Student: What is the target, and where does the binder sit on it?

Tutor: It is the large ribosomal subunit protein bL25 from Actinobacillus pleuropneumoniae serotype 3. The modelled site spans several strands, nearby loops and the edge of a helix, mixing hydrophobic side chains with charged ones and exposed backbone.

Student: The target's sequence is: MSFKFEAEVRSAQGKGASRRLRHNGQVPAIIYGGNAEPVSIILDHDKVNNAQAHDAFYNEVLTIVVAGKEEQVKVQAIQRHPTKPKLVHLDFKRA

The binder is an antibody Fv, with each chain numbered sequentially and not by an antibody scheme. It starts as: VH: QVQLVQSGAEVKKPGASVKVSCKASGYTFDVTFINWVRQAPRQGLEWMGMIAEEIDDTRYAQKFKDRVTMTRDTSTSTVYMELSSLRSEDTAVYYCARQTSNLLSSSNLHYWGQGTLVTVSS VL: DIVMTQTPLSLSVTPGQPASISCRSSESLVLYGLYNLLYWYLHKPGQPPQLLIYLASNRASGVPDRFSGSGSGTDFTLKISRVEAEDVGVYYCMQRLLFPYTFGGGTKVEIK

This is the structural model for those sequences.
């Protein structure tokens, strides 16, 4: 199973911006590792949340498309809401 | 607001090690990194590496890979750069500088520590 | 490593006249087809480097509007429309696209 997600480079900063993203059905994440710059991004929450229910999401290389350019990554960490089935933040490491 | 305060000047002999600290203030929501940059007398600026404050991501320039170690103490918001097997060529001013994972932020590599002079002499 | 080549190595400018500094990278500095990861600094003795321009063309907070950055890909320019005495120092470009981050060799600007 191959996972591919559309992402935007995050422009908004701070705690308020993060809460607004989540309120609007988005989830913040970071791409880091490899030889390139670490980048904060924004993903569609429901698409990522549905995908993370599959074991393959954690075991395979994922594709994140940022401004039309592909990043190959693996999930490194997920921060989840303590009481609701919602994602708060994801960490992706370049493969 | 954002402030980076470094440890004081050091004088070392060849073969010794030096450990320079950089204490950061001003919390951010984004993942942050502390970069180390040095300038030897009559030389340009040289990037040595960086360490993330919140995640396991540490990068060293190849030139320093075998001699540099960067560590952090999250309880005191302090990072450390230790350079071992010192040579006279390591005489320089060492700076720390802060970066966030927010690519577009105007604060990336904008705030620098005051610098730490390390002198290596026989 | 990405090599950053600055020209000229030094510049002697009459006060009030323009100055132009070129920075060329060995590889494109564009991330995601959109962002030029090129920074300009002024470094004066006894002080930390001062950020002038980030992302090739954006002035850092507190930097006078006589400073402007331009260029994309591999060729970048810093312009000072009217050089003042306080602008004396060594100017560096820096790339942050790929590790290790690398600086140009510097351009010393002096008043004649």
């Amino acid at each position: 199973m191959s996972f591919k997600f559309e992402a935007e480079v995050r422009s908004a900063q701070g705690k308020g911006a993060s809460r607004r993203l989540r309120h609007n059905g988005q989830v913040p994440a970071i791409i880091y590792g490899g030889n390139a710059e670490p980048v904060s991004i924004i993903l569609d929450h429901d698409k990522v949340n549905n995908a993370q229910a599959h074991d393959a999401f954690y075991n395979e290389v994922l594709t994140i498309v940022v401004a039309g350019k592909e990043e190959q990554v693996k999930v490194q960490a997920i921060q989840r809401h303590p009481t609701k089935p919602k994602l708060v933040h994801l960490d992706f490491k370049r493969a | 607001q954002v402030q980076l305060v470094q440890s004081g000047a050091e004088v070392k002999k060849p073969g010794a090690s030096v450990k320079v600290s950089c204490k950061a203030s001003g919390y951010t929501f984004d993942v942050t990194f502390i970069n180390w940059v040095r300038q030897a007398p009559r030389q340009g600026l040289e990037w040595m590496g960086m360490i993330a404050e919140e995640i396991d991501d540490t990068r060293y320039a190849q030139k320093f890979k075998d001699r540099v170690t960067m560590t952090r103490d999250t309880s005191t918001s302090t990072v450390y750069m230790e350079l071992s097997s010192l040579r006279s060529e390591d005489t320089a001013v060492y700076y720390c500088a802060r970066q966030t994972s927010n690519l577009l932020s105007s604060s990336n590599l904008h705030y620098w520590g005051q610098g730490t002079l390390v002198t290596v002499s026989s | 490593d990405i090599v950053m080549t600055q020209t000229p190595l030094s510049l002697s400018v009459t006060p009030g006249q323009p100055a132009s500094i070129s920075c060329r990278s060995s590889e494109s500095l564009v991330l995601y087809g959109l962002y030029n990861l090129l920074y300009w600094y002024l470094h004066k003795p006894g002080q930390p480097p001062q950020l002038l321009i980030y992302l090739a063309s954006n002035r850092a907070s507190g930097v006078p509007d006589r400073f402007s950055g331009s260029g994309s890909g591999t060729d970048f320019t810093l312009k000072i429309s009217r050089v003042e005495a306080e602008d004396v120092g060594v100017y560096y470009c820096m790339q942050r696209l790929l590790f290790p981050y690398t600086f140009g060799g510097g351009t010393k600007v002096e008043i004649k």

Tutor: Keep in mind that all the structures and outcomes come from a prediction model, and real binding may differ.

Student: The first variant has V to E at heavy position 31, S to N at heavy position 101 and L to V at light position 98. How does it fare?

Tutor: Computed binding goes down. Heavy V31 in CDR-H1 rests against the target's I30, whereas glutamate only grazes Q13. Light V98 gives up the leucine's contact with target A36, while heavy N101 keeps the hydrogen bonds to target S40. Lost hydrophobic packing is a plausible cause, but no single swap can be blamed.

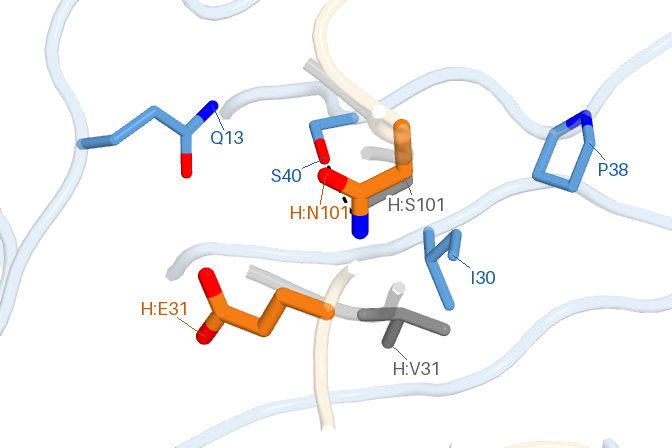
Heavy S to N at position 101 and V to E at position 31, with old side chains gray, new ones orange, and target Q13, I30, P38 and S40 blue. Throughout, dashed lines are the polar contacts of just the one model drawn; only those that persist from model to model count as bonds in the text.

Student: What about S to R at heavy position 101, N to S at 102 and L to F at 104, all in CDR-H3?

Tutor: That variant underperforms by a wide margin in silico. The small heavy S101 lies against target I30 and hydrogen bonds to S40 through both backbone and side chain. Arginine loses those bonds, reaches to target H89 and brings its positive charge near R10. Heavy F104 also loses the leucine's contact with target V9. The arginine's bulk and charge look like the problem, though it is not tested alone.

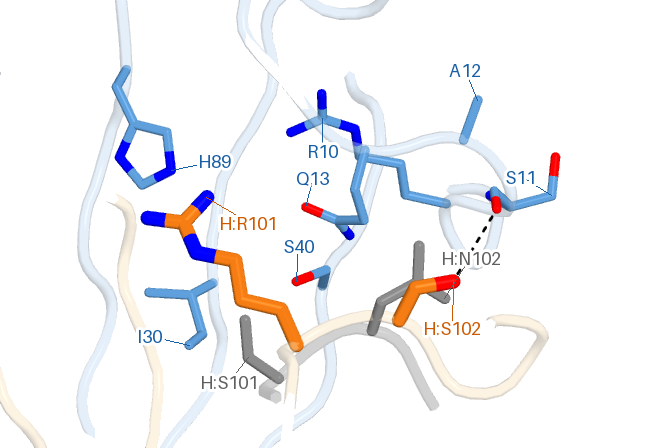
Heavy S to R at position 101 and N to S at position 102, with target R10, Q13, I30, S40 and H89.

Student: And N to D at heavy position 102 by itself?

Tutor: Computed binding stays about level. The asparagine leans on target Q13, while aspartate touches A12 and hydrogen bonds to S40. Heavy L104 meanwhile leaves target V9 and S11, so gains and losses may cancel.

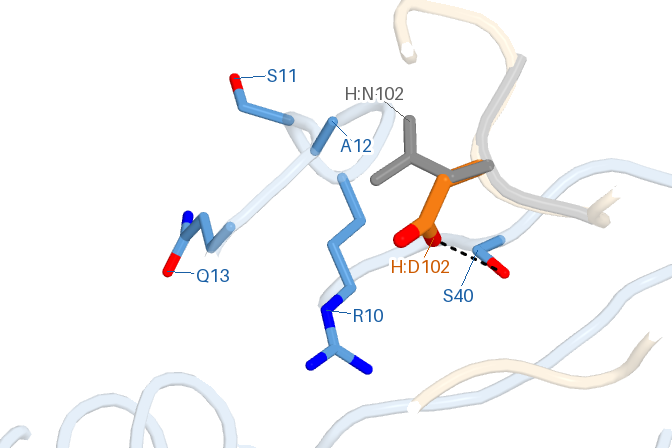
Heavy N to D at position 102, with target A12, Q13 and S40.

Student: Suppose we combine I to Y at heavy position 55, N to L at heavy position 102 and F to L at light position 99.

Tutor: The prediction hardly moves. In CDR-H2, heavy Y55 keeps the isoleucine's contact with target Y32, adds I30 and hydrogen bonds to D91. Heavy L102 touches target R10 as well as Q13. However, light L99 loses target A36 and a hydrogen bond to N35. New contacts need not add up to a better design.

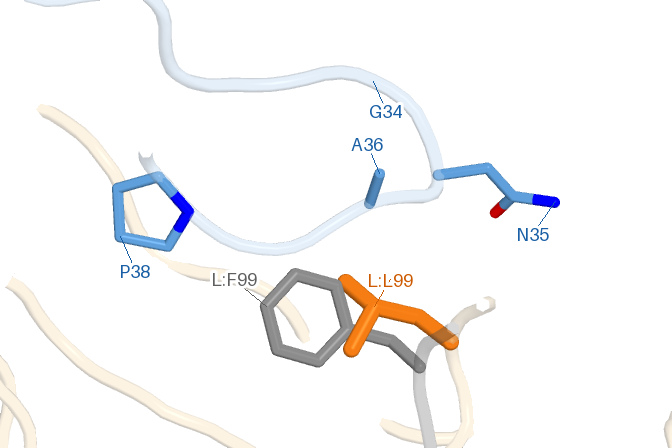
Light F to L at position 99, with target G34, N35, A36 and P38.

Student: What does F to H at light position 99 do?

Tutor: It performs much like the start in silico. Histidine loses the contact with target A36 but keeps the backbone pairing with N35, as leucine does. This CDR-L3 position seems not to need phenylalanine specifically.

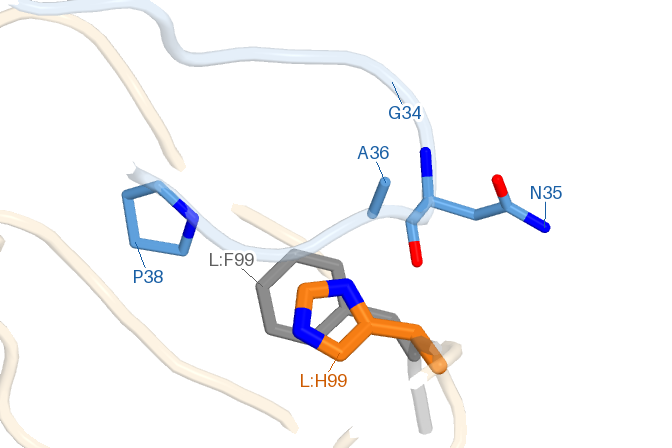
Light F to H at position 99, beside target N35 and A36.

Student: Next are S to R at heavy position 101, N to S at heavy position 102 and A to D at light position 60.

Tutor: Together they are predicted to weaken binding greatly. The binder cannot be placed reliably on the target, so its new contacts are unknown. Light A60 in CDR-L2 has no stable contact to lose, whereas heavy S101 holds target S40 and heavy N102 touches Q13. Both variants with heavy R101 do very poorly, which casts suspicion on it, but both also carry heavy S102.

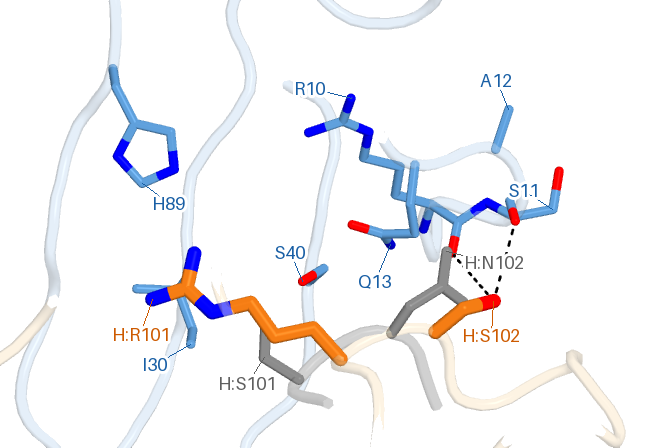
Heavy S to R at position 101 and N to S at position 102, shown with target R10, Q13, I30 and S40.

Student: How about L to E at light position 34?

Tutor: Computed binding drops, so the start remains the best design so far. This CDR-L1 leucine only brushes target A67, and glutamate finds no lasting partner. Light L37 also loses touch with target E37. A negative charge may be unwelcome on a loop that meets target E37 and E71, but the contacts do not clearly explain the drop.

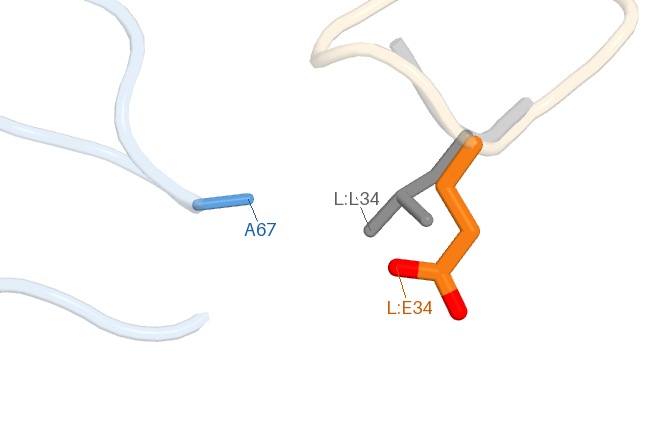
Light L to E at position 34, with target A67.

Student: And R to K at light position 96?

Tutor: That swap is predicted to strengthen binding, and it is carried forward in the best design so far. Both residues form a salt bridge from CDR-L3 to target E37, but lysine also packs against it. Its slimmer tip probably fits better around this glutamate while preserving the charge pairing.

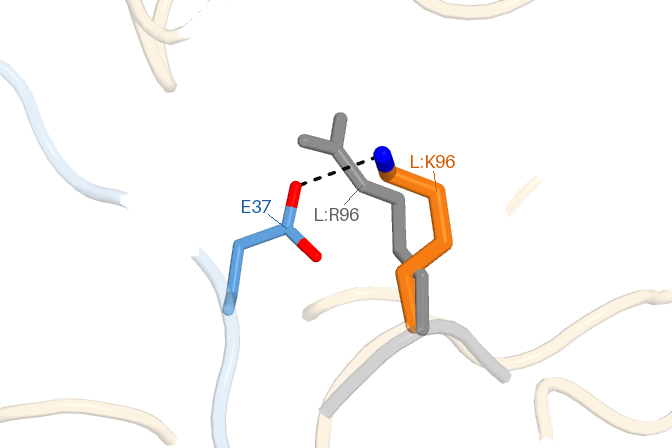
Light R to K at position 96, with target E37.

Student: On that background, what happens with Y to F at light position 32?

Tutor: There is little change in silico. The ring still lies against target V9, V39, V66, K69 and E71, and only the hydroxyl's hydrogen bond to E71 disappears. That suggests the bond adds little, perhaps because water can satisfy the same groups.

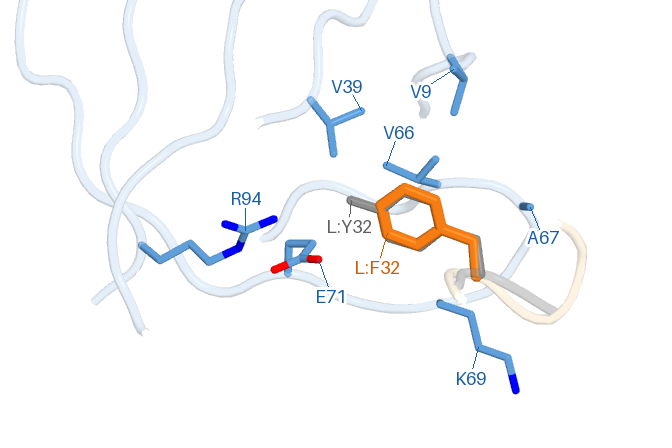
Light Y to F at position 32, among target V9, V39, V66, K69 and E71.

Student: What of I to F at heavy position 55, D to Y at 57 and N to S at 102?

Tutor: This variant slightly underperforms the best design so far in silico. Heavy F55 and Y57 still touch target Y32, and heavy S102 adds a hydrogen bond to Q13. Heavy Y57 picks up target G33, while heavy R59 leaves G33 and gains N35. That rearrangement may carry a small cost, but the cause is unclear.

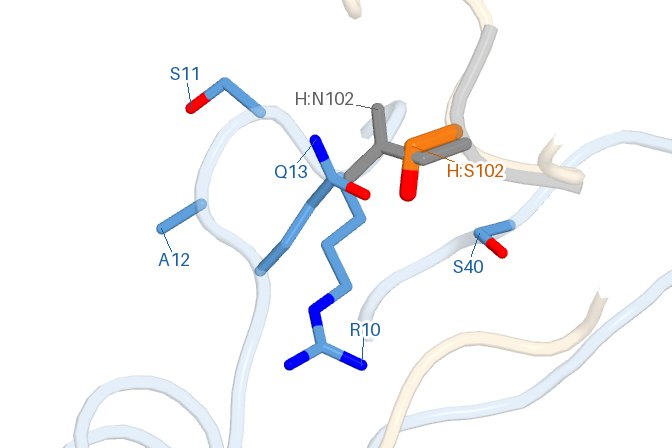
Heavy N to S at position 102, with target S11, A12 and Q13.

Student: What if I to F at heavy position 55 comes alone?

Tutor: Computed binding is essentially unchanged. Phenylalanine meets target Y32 just as isoleucine does, with no evident benefit from the ring. The previous dip therefore probably involves the other swaps or their combination.

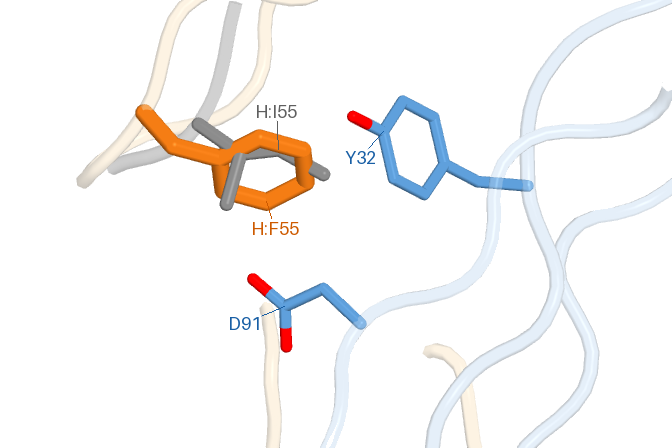
Heavy I to F at position 55, with target Y32 and D91.

Student: And Q to F at heavy position 99?

Tutor: It comes out about even in the prediction. The glutamine's hydrogen bond to target E37 goes, and phenylalanine makes no consistent contact. Further along CDR-H3, heavy L103 settles against target E37 and V39, which may compensate.

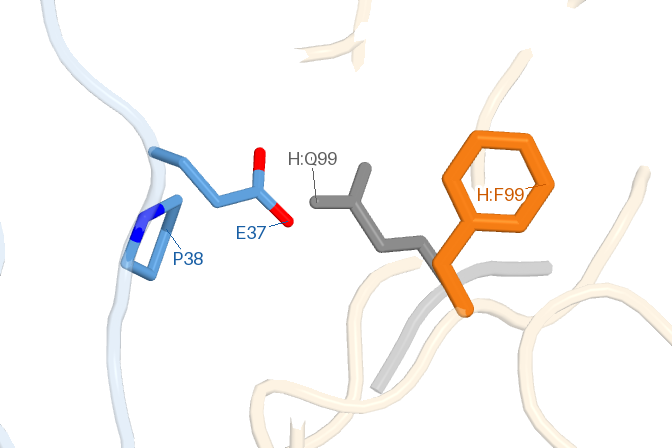
Heavy Q to F at position 99, with target E37 and P38.

Student: How does L to G at light position 98 do?

Tutor: Predicted binding holds roughly steady. Removing the side chain loses the contact with target A36, and the neighbouring light F99 loses its backbone hydrogen bonds to N35. Heavy S105 gains target Q13, but the contacts do not really explain why the losses cost so little.

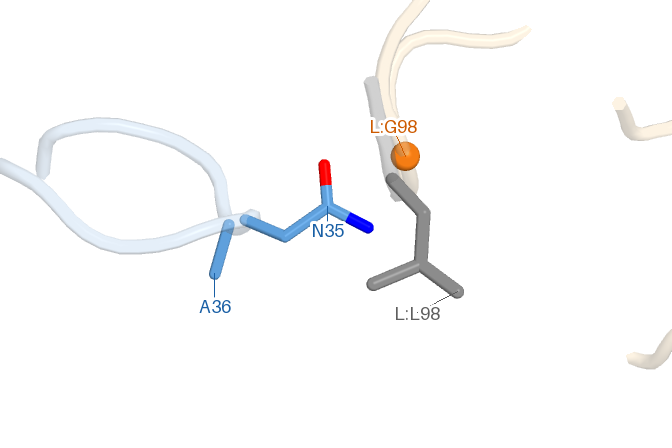
Light L to G at position 98, with target N35 and A36.

Student: What about F to Y at light position 99?

Tutor: It neither gains nor loses appreciably in silico. Tyrosine keeps the backbone bonds and packing with target N35 and lets go of A36. Like the leucine and histidine variants, it suggests that this position accepts varied side chains.

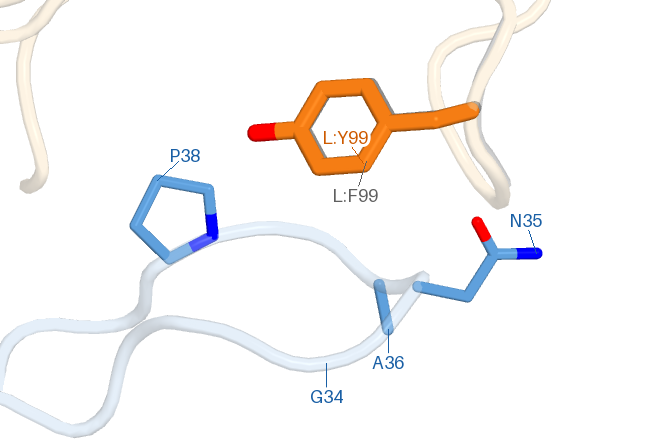
Light F to Y at position 99, with target G34, N35, A36 and P38.

Student: Take D to W at heavy position 30, D to I at heavy position 57 and Y to L at light position 32. What happens?

Tutor: Computed binding goes down sharply. Light L32 keeps target V66 and K69 but no longer reaches V9, V39 or E71. Heavy W30 lies against target S40, where aspartate only skims R10 and Q13. Heavy I57 stays on target Y32, although heavy I55 loses it. Since phenylalanine is tolerated at light position 32, losing the broad ring is a likely contributor, but the heavy swaps may share the blame.

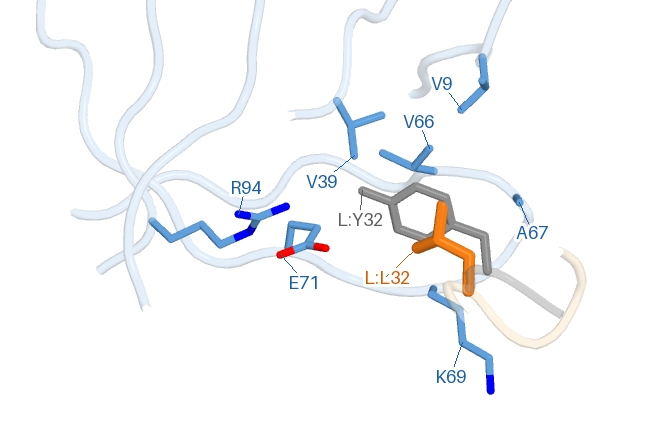
Light Y to L at position 32, among target V9, V39, V66, K69 and E71.

Student: And F to Y at heavy position 33?

Tutor: Computed binding goes up slightly, so this swap joins light K96 in the best design so far. Either ring rests on target P38, and aromatic rings generally pack well against proline. The new hydrogen bond appears elsewhere, between heavy D30 and target S40, so the benefit may come from a small shift in CDR-H1.

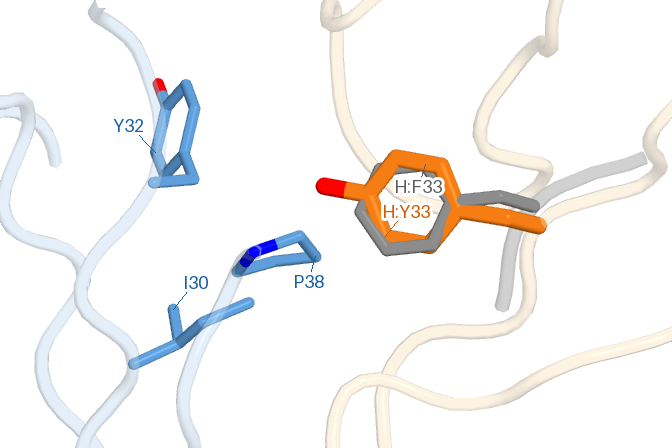
Heavy F to Y at position 33, with target I30, Y32 and P38.

Student: What does N to S at heavy position 102 do on its own?

Tutor: It leaves predicted binding about where it is. Serine keeps the contact with target Q13 and adds a hydrogen bond to it, while heavy D30 loses its bond to S40. As this swap is harmless here, heavy R101 becomes the stronger suspect in the variants that contain both.

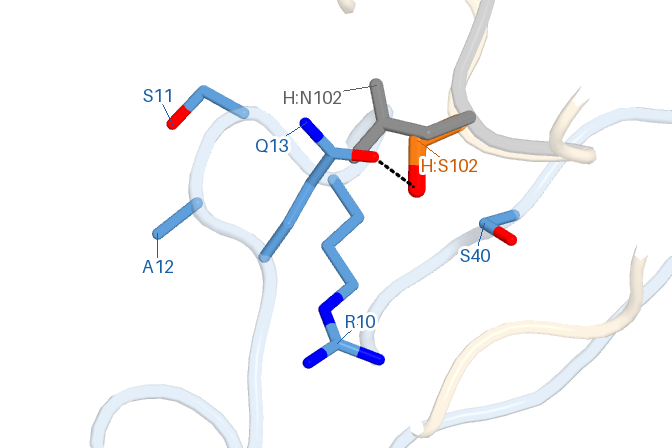
Heavy N to S at position 102, with target R10, Q13 and S40.

Student: How about F to D at heavy position 29, Q to S at heavy position 99 and L to M at light position 31?

Tutor: This variant outperforms the best design so far in silico, and all its swaps are kept. Heavy F29 merely lies against target R10 and S18, whereas aspartate forms a salt bridge with R10 and hydrogen bonds to the side chain and backbone of S18. Light M31 packs against target E37 and V39, where leucine hardly reaches V39. Heavy S99 gives up the bond to target E37, and heavy L103 gains E37 and V39, as it does with heavy F99. Aspartate seems well matched to that basic, polar patch, but the credit belongs to the set.

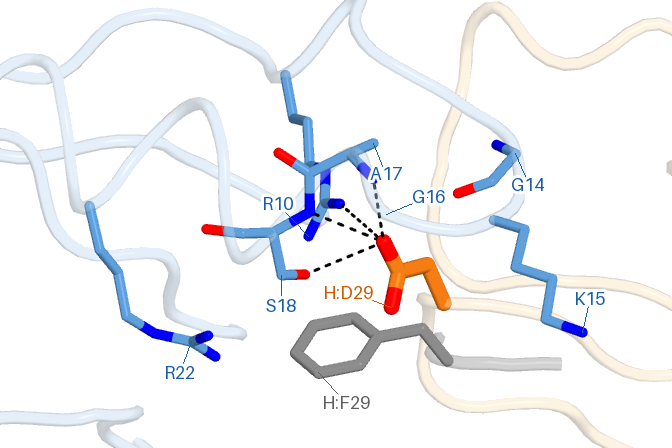
Heavy F to D at position 29, with target R10, K15, S18 and R22.

Student: Which design is best overall?

Tutor: That one, with heavy D29, Y33 and S99 and light M31 and K96. It far outperforms the start in silico, and its interface is predicted with confidence. Its sequence is: VH: QVQLVQSGAEVKKPGASVKVSCKASGYTDDVTYINWVRQAPRQGLEWMGMIAEEIDDTRYAQKFKDRVTMTRDTSTSTVYMELSSLRSEDTAVYYCARSTSNLLSSSNLHYWGQGTLVTVSS VL: DIVMTQTPLSLSVTPGQPASISCRSSESLVMYGLYNLLYWYLHKPGQPPQLLIYLASNRASGVPDRFSGSGSGTDFTLKISRVEAEDVGVYYCMQKLLFPYTFGGGTKVEIK

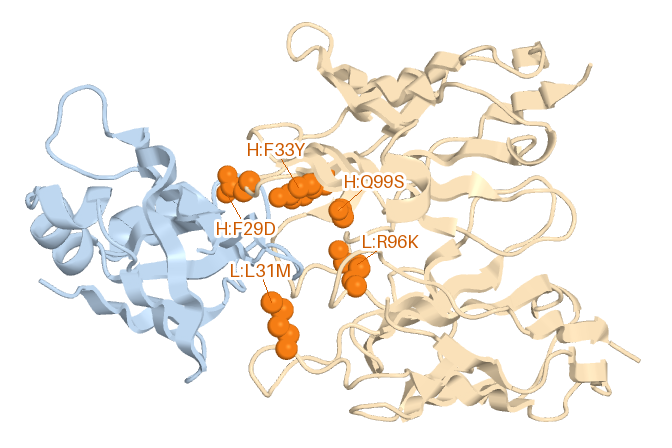
The whole final complex, with the target pale blue, the binder pale orange and the side chains that differ from the start as orange spheres.

Student: So what does this target want from a binder?

Tutor: The predictions favor a binder that grips the target's stretch from N35 to S40. Target E37 takes a positive partner at light position 96, with lysine preferred over arginine. Target P38 takes a ring at heavy position 33, with tyrosine slightly ahead, and a small serine at heavy position 101 hydrogen bonds to S40. On the flanks, they favor tyrosine or phenylalanine at light position 32 over the target's valine patch. With less certainty, since the swaps come together, they also favor aspartate at heavy position 29 facing target R10 and S18, and methionine at light position 31.

Heavy positions 55, 99 and 102 and light positions 98 and 99 tolerate some variety. The predictions argue against glutamate at light position 34 and, from combined swaps only, against arginine at heavy position 101, glutamate in place of heavy V31, and giving up the ring at light position 32.